# Reading the interface of a minibinder for a bacterial aminotransferase

The starting design is an 85-residue helical minibinder that rests its third and fourth helices against a bacterial branched-chain-amino-acid aminotransferase. All structures and binding effects described here are computed, not measured.

Target sequence: MEKLVYLNGSLVPESEAKVSIFDRGFLYGDGLFETMRVYSGKVFRLERHLQRLFHAAGIIALPISRDEKELREAIYQTLQANHLQEAYLRLTISRGEGGTGPDIPEKVGVNMVIVAKPLPLYPRSWYEEGVKAAIVDVRRDEASSLSRIKSLNYLPNILARLEARDKGAEEGIMLNSQGCLAEGTVSNLFIISQGKVVTPSVESGILPGITREAILELVPRQGWEISERRVNLSELREAEEAFLTNSLREVVPLTRVDGRPVGEGKPGKITGTIAVAYTELVKKETQP

Starting design: SEEERRHEEEFMRRTAGMDVEEAIEFIFEQREKAVEEGNKEFALGVIRAFQRWAMRNADEENIPLLEEVQDFLYDVLFYVFEGRR

Co-folded model of the target and the binder:
């Protein structure tokens, strides 16, 4: 019942972990987060998650006084205190209190929070039969650097998820302002077209996902071509296979979009091979 | 720990082919044994094994129940072995 949360250098009971109502994260979404998966007590590609966090912090001029080693120690301290093996982590950093408006004050009290929880369960049918998606109205702004960072400004994603659920879908796929494919509300998107693996490029207005990055490394090793580029919606509708990626769900086949089957309407062979390769990569990197 | 791992492996072997109700019943028996023996490593092995079983057997209908059981197992661990509320 009472798990421990890392808050600003201390492990505290979850019920006692609080931040000020004047925290700029609450007032303005002025902060960043990372979501990471833990396999047998080890965080998969922790270094890459932290590098992405530091990169994003540079973009929004958010000072993070703790270095990568200190963040790693805090993360494992939190996991160990909660006896977690198959889990997820959310690392949240807000700019904290300061000032009376949106201008960044000279002195800020940055808040750092680490929450660790047992991994959510996902239906087997998602992997065995695939998931459905709907094209949603919320757009990614590919011209904004904010589309390439994981900020606390998450209301657009929440609205997109509500639209997807109203349409009976497990994911919403967002287009960018030019009408090209970008990503899912909580995932990156891949398609298989003419035997080649294709994913929207970062310039399409996507978060450069850590799982997406791992797939980009694995695909050539399987003998398949991979392309990061602008992808039209028609290419998804004509794709042989499609799949979604994120750190918690790994590789999930995408078999229907707006009620129409992708390819044969079932998980494809290339998707299955990539999923197995990803599982093997995770085992190699997280096991002793 | 090796003890945790041994208990986890035994659980996975014995629950192979069980339905949800059978697995939950078995996990509660193992939890009771760990508490009776005062064996925290056994209790941790039980939690880990159930979580892995649940990950392999989850569907839309049973997920709420499985997650409730997982939460209960952690609550017992924290209360009994660590004095947490």
């Amino acid at each position: 019942m009472e798990k421990l949360v890392y808050l600003n250098g201390s492990l505290v009971p979850e019920s006692e972990a609080k931040v000020s109502i004047f925290d700029r994260g609450f007032l303005y979404g002025d902060g960043l987060f990372e979501t990471m998966r833990v396999y047998s007590g080890k965080v998969f590609r922790l270094e890459r998650h932290l590098q992405r966090l530091f990169h994003a912090a540079g973009i929004i001029a958010l000072p993070i006084s703790r270095d990568e080693k200190e963040l790693r120690e805090a993360i494992y301290q939190t996991l160990q205190a909660n006896h977690l093996q198959e889990a997820y982590l959310r690392l949240t950093i807000s700019r904290g209190e300061g000032g009376t408006g949106p201008d960044i004050p000279e002195k800020v009290g940055v808040n750092m929070v680490i929450v660790a929880k047992p991994l959510p369960l996902y239906p087997r049918s998602w992997y065995e039969e695939g998931v459905k998606a709907a094209i949603v109205d919320v757009r990614r702004d590919e011209a904004s650097s904010l589309s390439r960072i994981k900020s606390l400004n998450y209301l657009p994603n929440i609205l997109a998820r509500l639209e997807a659920r109203d349409k009976g879908a497990e994911e919403g796929i967002m287009l960018n302002s030019q009408g090209c494919l970008a990503e899912g509300t909580v995932s990156n998107l891949f398609i298989i077209s003419q035997g080649k693996v294709v994913t929207p490029s970062v310039e399409s207005g996507i978060l450069p996902g850590i799982t997406r990055e791992a797939i980009l490394e694995l695909v050539p090793r399987q003998g398949w071509e991979i392309s990061e580029r602008r992808v039209n919606l028609s290419e998804l509708r004509e794709a042989e296979e499609a799949f979604l990626t994120n750190s918690l769900r790994e590789v999930v086949p995408l078999t229907r979009v707006d009620g129409r089957p992708v390819g044969e309407g079932k998980p494809g062979k290339i998707t299955g091979t990539i999923a197995v390769a990803y599982t093997e990569l995770v085992k190699k990197e997280t096991q002793p | 720990s090796e003890e945790e791992r041994r208990h986890e492996e035994e659980f996975m072997r014995r629950t192979a082919g069980m339905d949800v109700e059978e697995a939950i019943e078995f996990i509660f028996e193992q939890r009771e044994k760990a508490v009776e023996e005062g064996n925290k490593e056994f209790a941790l092995g039980v939690i880990r094994a159930f979580q892995r079983w649940a990950m392999r057997n989850a569907d839309e209908e049973n997920i709420p129940l499985l997650e409730e059981v997982q939460d209960f197992l952690y609550d017992v661990l924290f209360y009994v072995f660590e004095g947490r509320r």

The binder covers a surface made largely of loops. At one end, its Leu44, Tyr74, Leu77 and Glu82 gather around the target's His83, near the target's N-terminus. In the middle, its Gln51 and Arg52 meet the target's Glu86. At the other end, its Ala54, Met55, Ile63, Leu66 and Glu67 surround the target's Leu121.

Each mutant carries one or more edits to the binder and is compared with the reference, the best design up to that point. The starting design is the first reference.

## 1. Position 77

Phenylalanine in place of Leu77 is predicted to boost binding. Both side chains lie against the target's His83 from helix 4, so the partner stays the same. A flat aromatic ring probably offers the histidine a broader surface than branched leucine does. Phe77 is carried forward in the new reference.

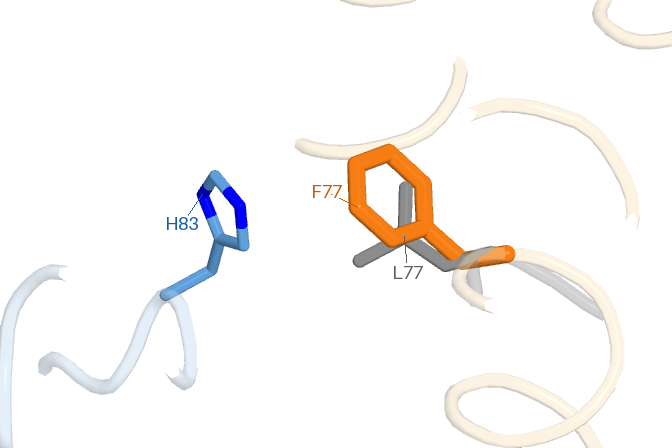
Phenylalanine in place of Leu77 beside the target's His83, with the old side chain gray, the new one orange and target residues blue. In every panel, a dashed line is a polar contact in that particular model; the discussion ignores those that don't recur across predictions.

## 2. Positions 51 and 63

With glutamate in place of Gln51 and leucine in place of Ile63, predicted binding is reduced. Gln51, in helix 3, hydrogen-bonds to the backbone of the target's Glu86. Glutamate loses that bond, perhaps because it lacks the amide's donor group and brings a negative charge toward another. Leu63 still covers the target's Leu121, Tyr122 and Pro123, but the binder's Met55 and Glu67 lose hold of Leu121. Either edit could be responsible, and neither is kept.

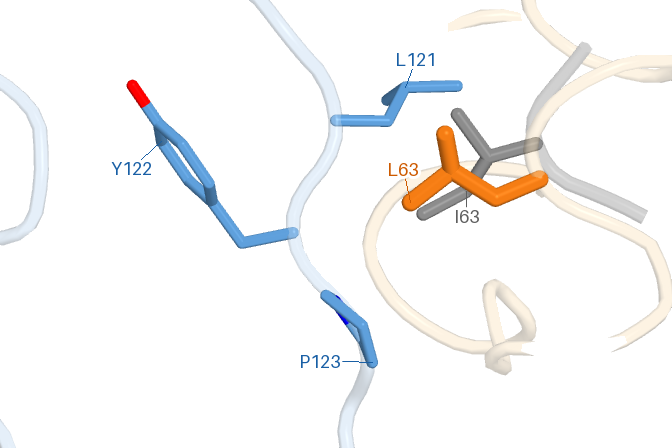
Leucine in place of Ile63, with the target's Leu121, Tyr122 and Pro123.

## 3. Positions 44 and 74

Alanine in place of Leu44, together with phenylalanine in place of Tyr74, is predicted to diminish binding. Alanine is too short to maintain the leucine's contact with the target's His83. Phe74 still lies against the target's Leu84 and Pro118, but has no hydroxyl to bond with the His83 backbone. Both edits thus take something from the same histidine, and a new hydrogen bond from the binder's Asp75 to the target's Met1 backbone apparently cannot compensate. The reference stands.

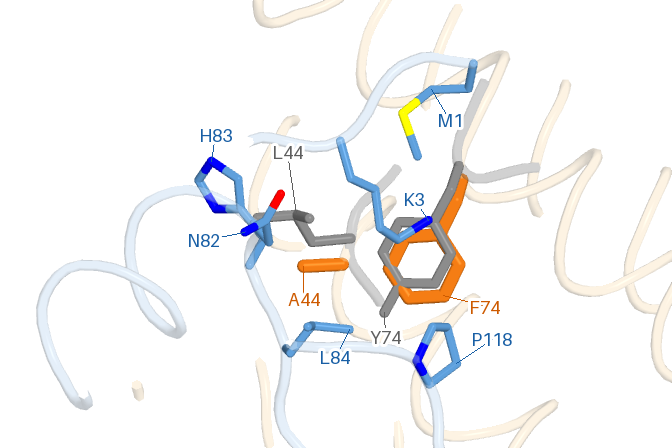
Phenylalanine in place of Tyr74 and alanine in place of Leu44, with the target's Met1, Lys3, Asn82, His83, Leu84 and Pro118.

## 4. Positions 54 and 74

A mutant with valine in place of Ala54 and leucine in place of Tyr74 is predicted to bind far more weakly. Leu74 lacks both ring and hydroxyl and only grazes the target's Asn82, Leu84 and Pro118. Val54 still meets the target's Leu121, but the binder's Met55, Gln70 and Phe78 all give up contacts. Extra bulk at one spot and a gap at another may unsettle both helices. The pair is dropped.

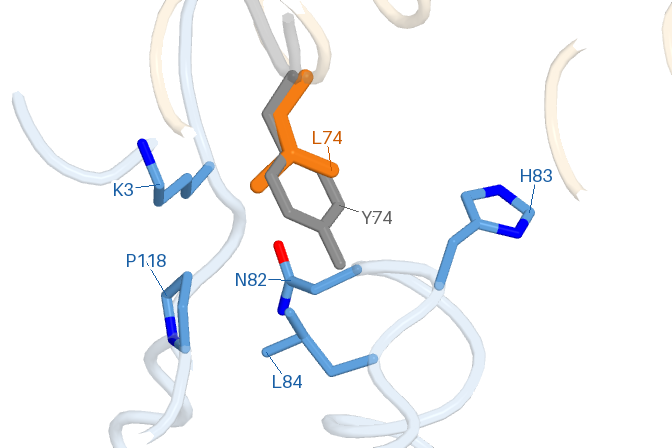
Leucine in place of Tyr74, with the target's Lys3, Asn82, His83, Leu84 and Pro118.

## 5. Position 79

Phenylalanine in place of Tyr79 leaves predicted binding essentially unchanged. In the reference, this helix 4 tyrosine touches the target's Met1, whereas phenylalanine finds no lasting partner. Chain ends are often mobile, which may be why this contact seems to be worth little. Tyr79 stays.

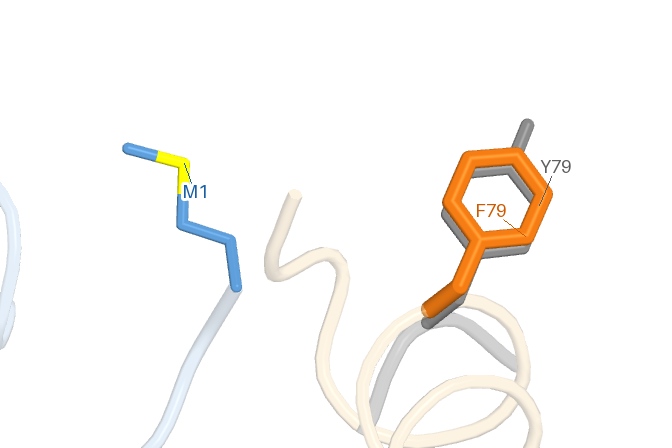
Phenylalanine in place of Tyr79, with the target's Met1.

## 6. Positions 55 and 79

Predicted binding is reduced by valine in place of Met55 combined with methionine in place of Tyr79. The long, flexible Met55 spans the target's Glu86 and Leu121, while the shorter valine merely brushes the Leu121 region. The binder's Tyr74 also loses its hydrogen bond, although Gln70 gains one to the target's Leu119 backbone. Met79 lets go of the target's Met1, a loss tolerated in mutant 5, so valine is the likelier cause. Neither edit is retained.

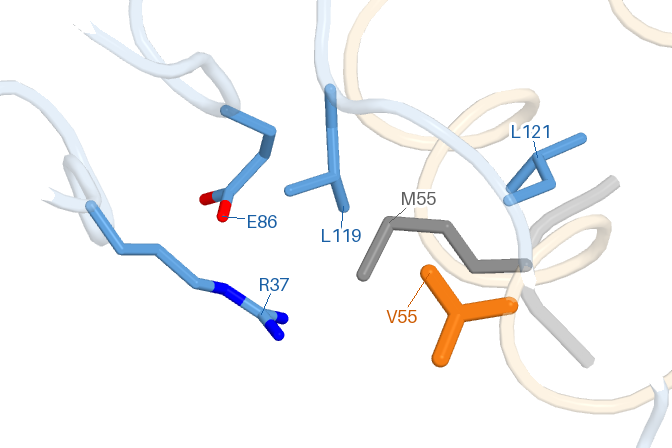
Valine in place of Met55, with the target's Arg37, Glu86, Leu119 and Leu121.

## 7. Position 82

Arginine in place of the binder's Glu82 is predicted to diminish binding. The glutamate lies against the target's His83 and hydrogen-bonds to it. Arginine rests on the target's Met1 instead, and the binder's Leu44 and Tyr74 lose their own links to His83. The binder's Arg48 gains contacts around the target's Gln85, but these seem a poor exchange. Glu82 remains.

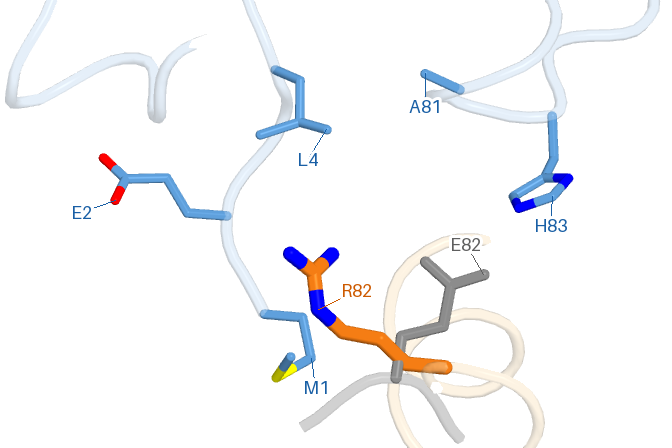
Arginine in place of Glu82, with the target's Met1, Glu2, Leu4, Ala81 and His83.

## 8. Position 82

With lysine in place of the binder's Glu82, the design is predicted to bind much more weakly. Lysine also abandons the target's His83 for Met1, and the binder's Arg84 comes away from the target's Leu4 and Ala81. Arginine and lysine are both tested alone, and together they suggest that the histidine prefers a hydrogen-bond acceptor here to a long, positive donor. The reference is retained.

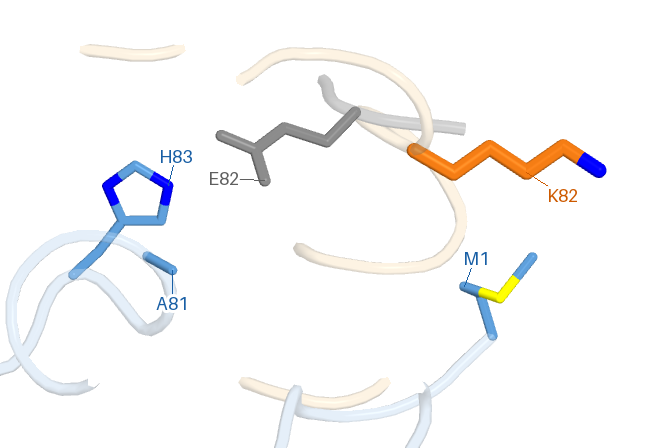
Lysine in place of Glu82, with the target's Met1, Ala81 and His83.

## 9. Position 60

Predicted binding is about the same with lysine in place of Glu60. This loop residue touches the target's Pro123 and sits near the like-charged Glu170. Lysine removes that pairing, but forms no salt bridge and hardly reaches Pro123. The repulsion may be weak at this edge of the interface, or its relief may be offset by the lost packing. The edit is not adopted.

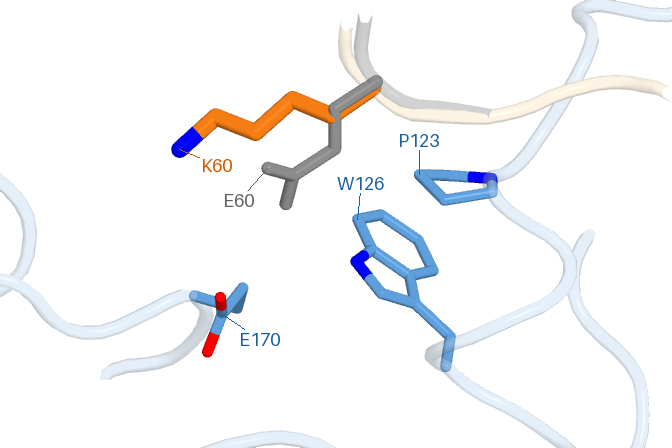
Lysine in place of Glu60, with the target's Pro123, Trp126 and Glu170.

## 10. Positions 54 and 63

Proline in place of Ala54, along with methionine in place of Ile63, is predicted to diminish binding sharply. Both original residues touch the target's Leu121, but the mutant cannot be placed reliably on the target, so its contacts are unknown. Proline lacks the backbone NH that a helix relies on and could distort helix 3, though the methionine may contribute too. Both edits are discarded.

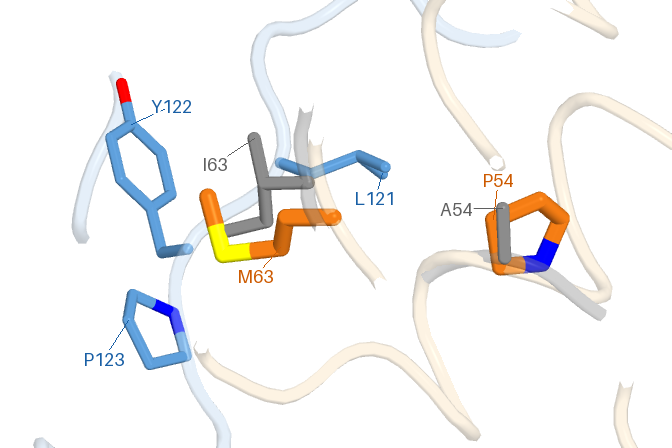
Methionine in place of Ile63 and proline in place of Ala54, with the target's Leu121, Tyr122 and Pro123.

## 11. Positions 48 and 59

With tyrosine in place of Arg48 and threonine in place of Asp59, predicted binding is improved. Arg48, in helix 3, lies against the target's Gln85. Tyrosine keeps that contact, adds packing against the target's His83 and hydrogen-bonds to its backbone. Loop position 59 only skims the target's Pro123 before and after. The contacts point to tyrosine as the source of the gain, although it is not tested alone. Both edits join Phe77 in the new reference.

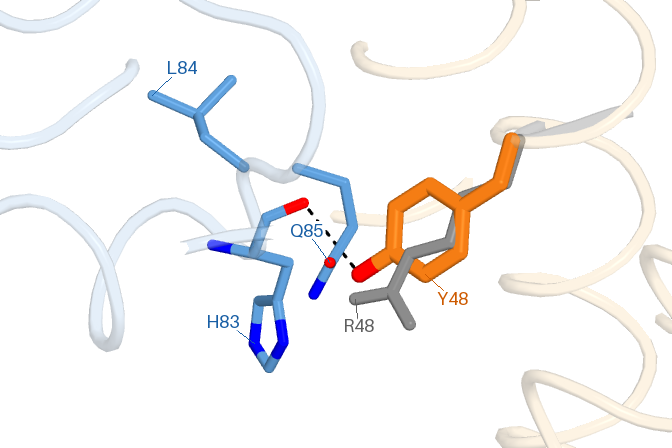
Tyrosine in place of Arg48, with the target's His83, Leu84 and Gln85.

## 12. Positions 19 and 67

Asparagine in place of Asp19 and serine in place of Glu67 make little difference to predicted binding. Position 19 has no regular contact with the target in either form. Serine gives up the glutamate's hydrogen bond to the target's Leu121 backbone, and the binder's Met55 slips off Leu121 too, while Asp75 picks up the target's Met1. The contacts do not explain why these losses cost so little. The reference stays as it is.

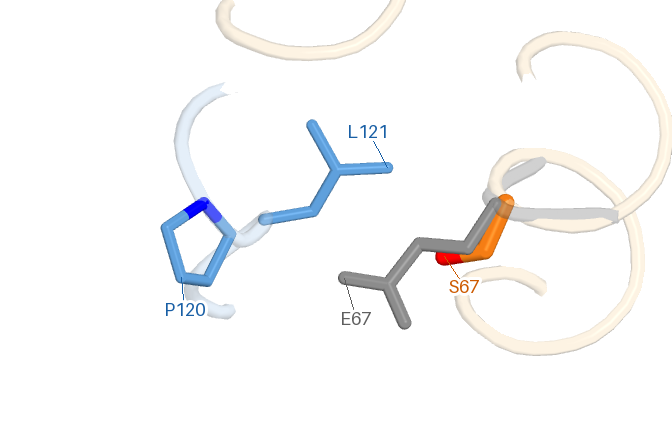
Serine in place of Glu67, with the target's Pro120 and Leu121.

## 13. Position 71

Glutamate in place of Asp71 leaves predicted binding about level. The edit lengthens this helix 4 side chain and preserves its charge, and neither version engages the target consistently. The binder's Asp75 gains a contact with the target's Met1, to no evident benefit. Asp71 is kept.

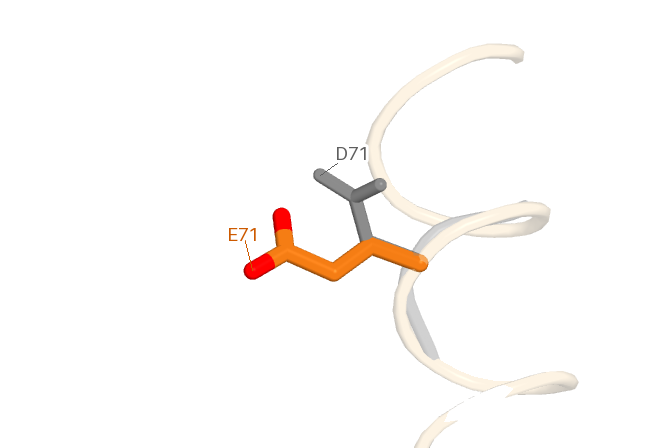
Glutamate in place of Asp71, with no target residue close enough to be drawn.

## 14. Positions 58 and 67

Histidine in place of Ala58, paired with arginine in place of Glu67, is predicted to diminish binding greatly. Ala58, in the loop after helix 3, forms a backbone-to-backbone hydrogen bond with the target's Arg124. Histidine instead leans on Arg124 and bonds to the target's Tyr122 backbone, while the binder's Ile63 loses Tyr122. Arg67 drops the bond to the target's Leu121, but so did the tolerated serine. A displaced loop, or arginine's bulk and charge, is therefore a more plausible cause. Neither edit goes forward.

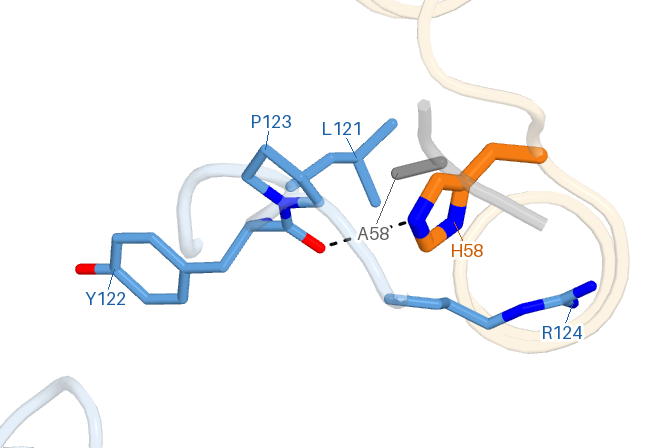
Histidine in place of Ala58, with the target's Leu121, Tyr122, Pro123 and Arg124.

## 15. Positions 44 and 54

Phenylalanine in place of Leu44 and lysine in place of Ala54 give a mutant predicted to bind far more weakly. The new side chains keep their respective target partners, His83 and Leu121, but their neighbors suffer. The binder's Tyr48 loses its hydrogen bond, Phe77 leaves His83 as Phe78 moves in, and Met55 leaves Leu121. Crowding at either site could explain this, as could a charge beside the nonpolar leucine. The reference is unaltered.

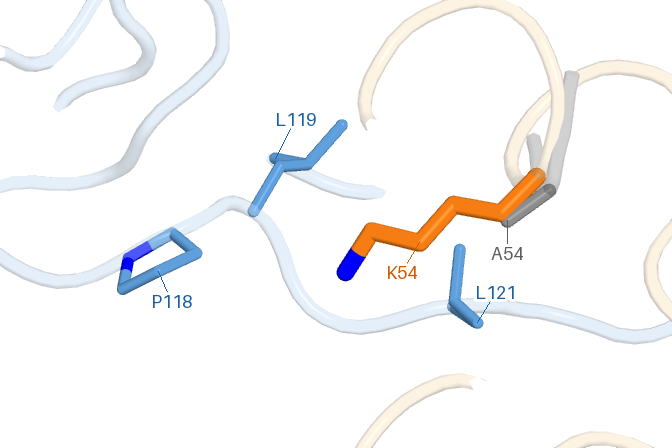
Lysine in place of Ala54, with the target's Pro118, Leu119 and Leu121.

## 16. Positions 52 and 64

Predicted binding is essentially unchanged with lysine in place of Arg52 and glutamate in place of Pro64. Arg52, in helix 3, hydrogen-bonds to the target's Ser40 and forms a salt bridge with Glu86, whereas lysine only rests against Glu86. Position 64 makes no stable target contact either way. Water competes for exposed polar groups, which may make the arginine's bonds worth less than they appear. The edits are left behind.

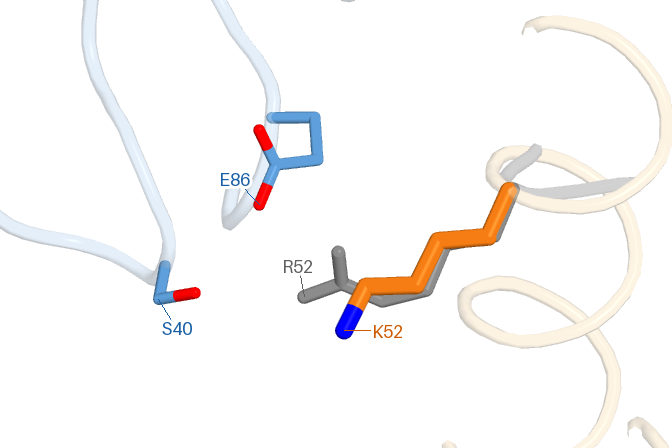
Lysine in place of Arg52, with the target's Ser40 and Glu86.

## 17. Positions 52 and 71

Lysine in place of Arg52, now with glutamate in place of Asp71, has no clear effect on predicted binding. Lysine loses both polar links and scarcely reaches the target's Glu86, while Glu71 stays clear of the target. Since Glu71 is neutral on its own, this supports the inference that the salt bridge is dispensable, at least while the position stays positive. The reference holds.

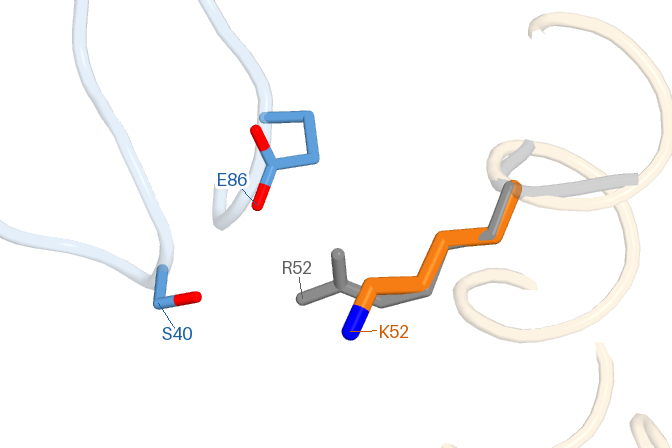
Lysine in place of Arg52, with the target's Ser40 and Glu86.

## The final design

The best design is mutant 11, which carries Tyr48, Thr59 and Phe77. It is predicted to bind much more tightly than the starting design, and its interface is modelled with confidence.

Final design: SEEERRHEEEFMRRTAGMDVEEAIEFIFEQREKAVEEGNKEFALGVIYAFQRWAMRNATEENIPLLEEVQDFLYDVFFYVFEGRR

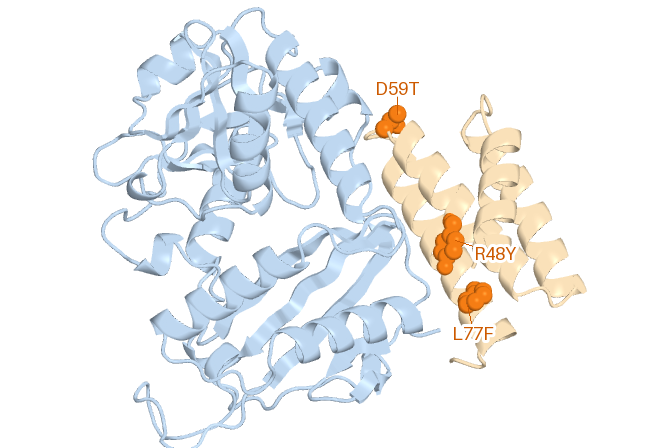
The final complex, with the target pale blue, the binder pale orange and the side chains that differ from the start as orange spheres.

## What this target wants from a binder

The predictions favor, above all, a well-fitted shell around the target's His83. On the binder, that means phenylalanine at 77, glutamate at 82 and probably tyrosines at 48 and 74, whose rings provide packing while their hydroxyls reach the target's backbone. Leucine appears to be a suitable size at 44.

Toward the target's Glu86 and Leu121, they favor retaining the binder's amide at 51, small alanines at 54 and 58, long methionine at 55 and isoleucine at 63, though this evidence comes from paired edits. Binder positions 52, 60, 67, 71 and 79 each tolerate a substitution without predicted gain.

The clearest thing to avoid is a positive side chain at binder position 82. More tentatively, the predictions disfavor bulk, charge or proline at 54, shortening Met55, and stripping Tyr74 of its hydroxyl or ring.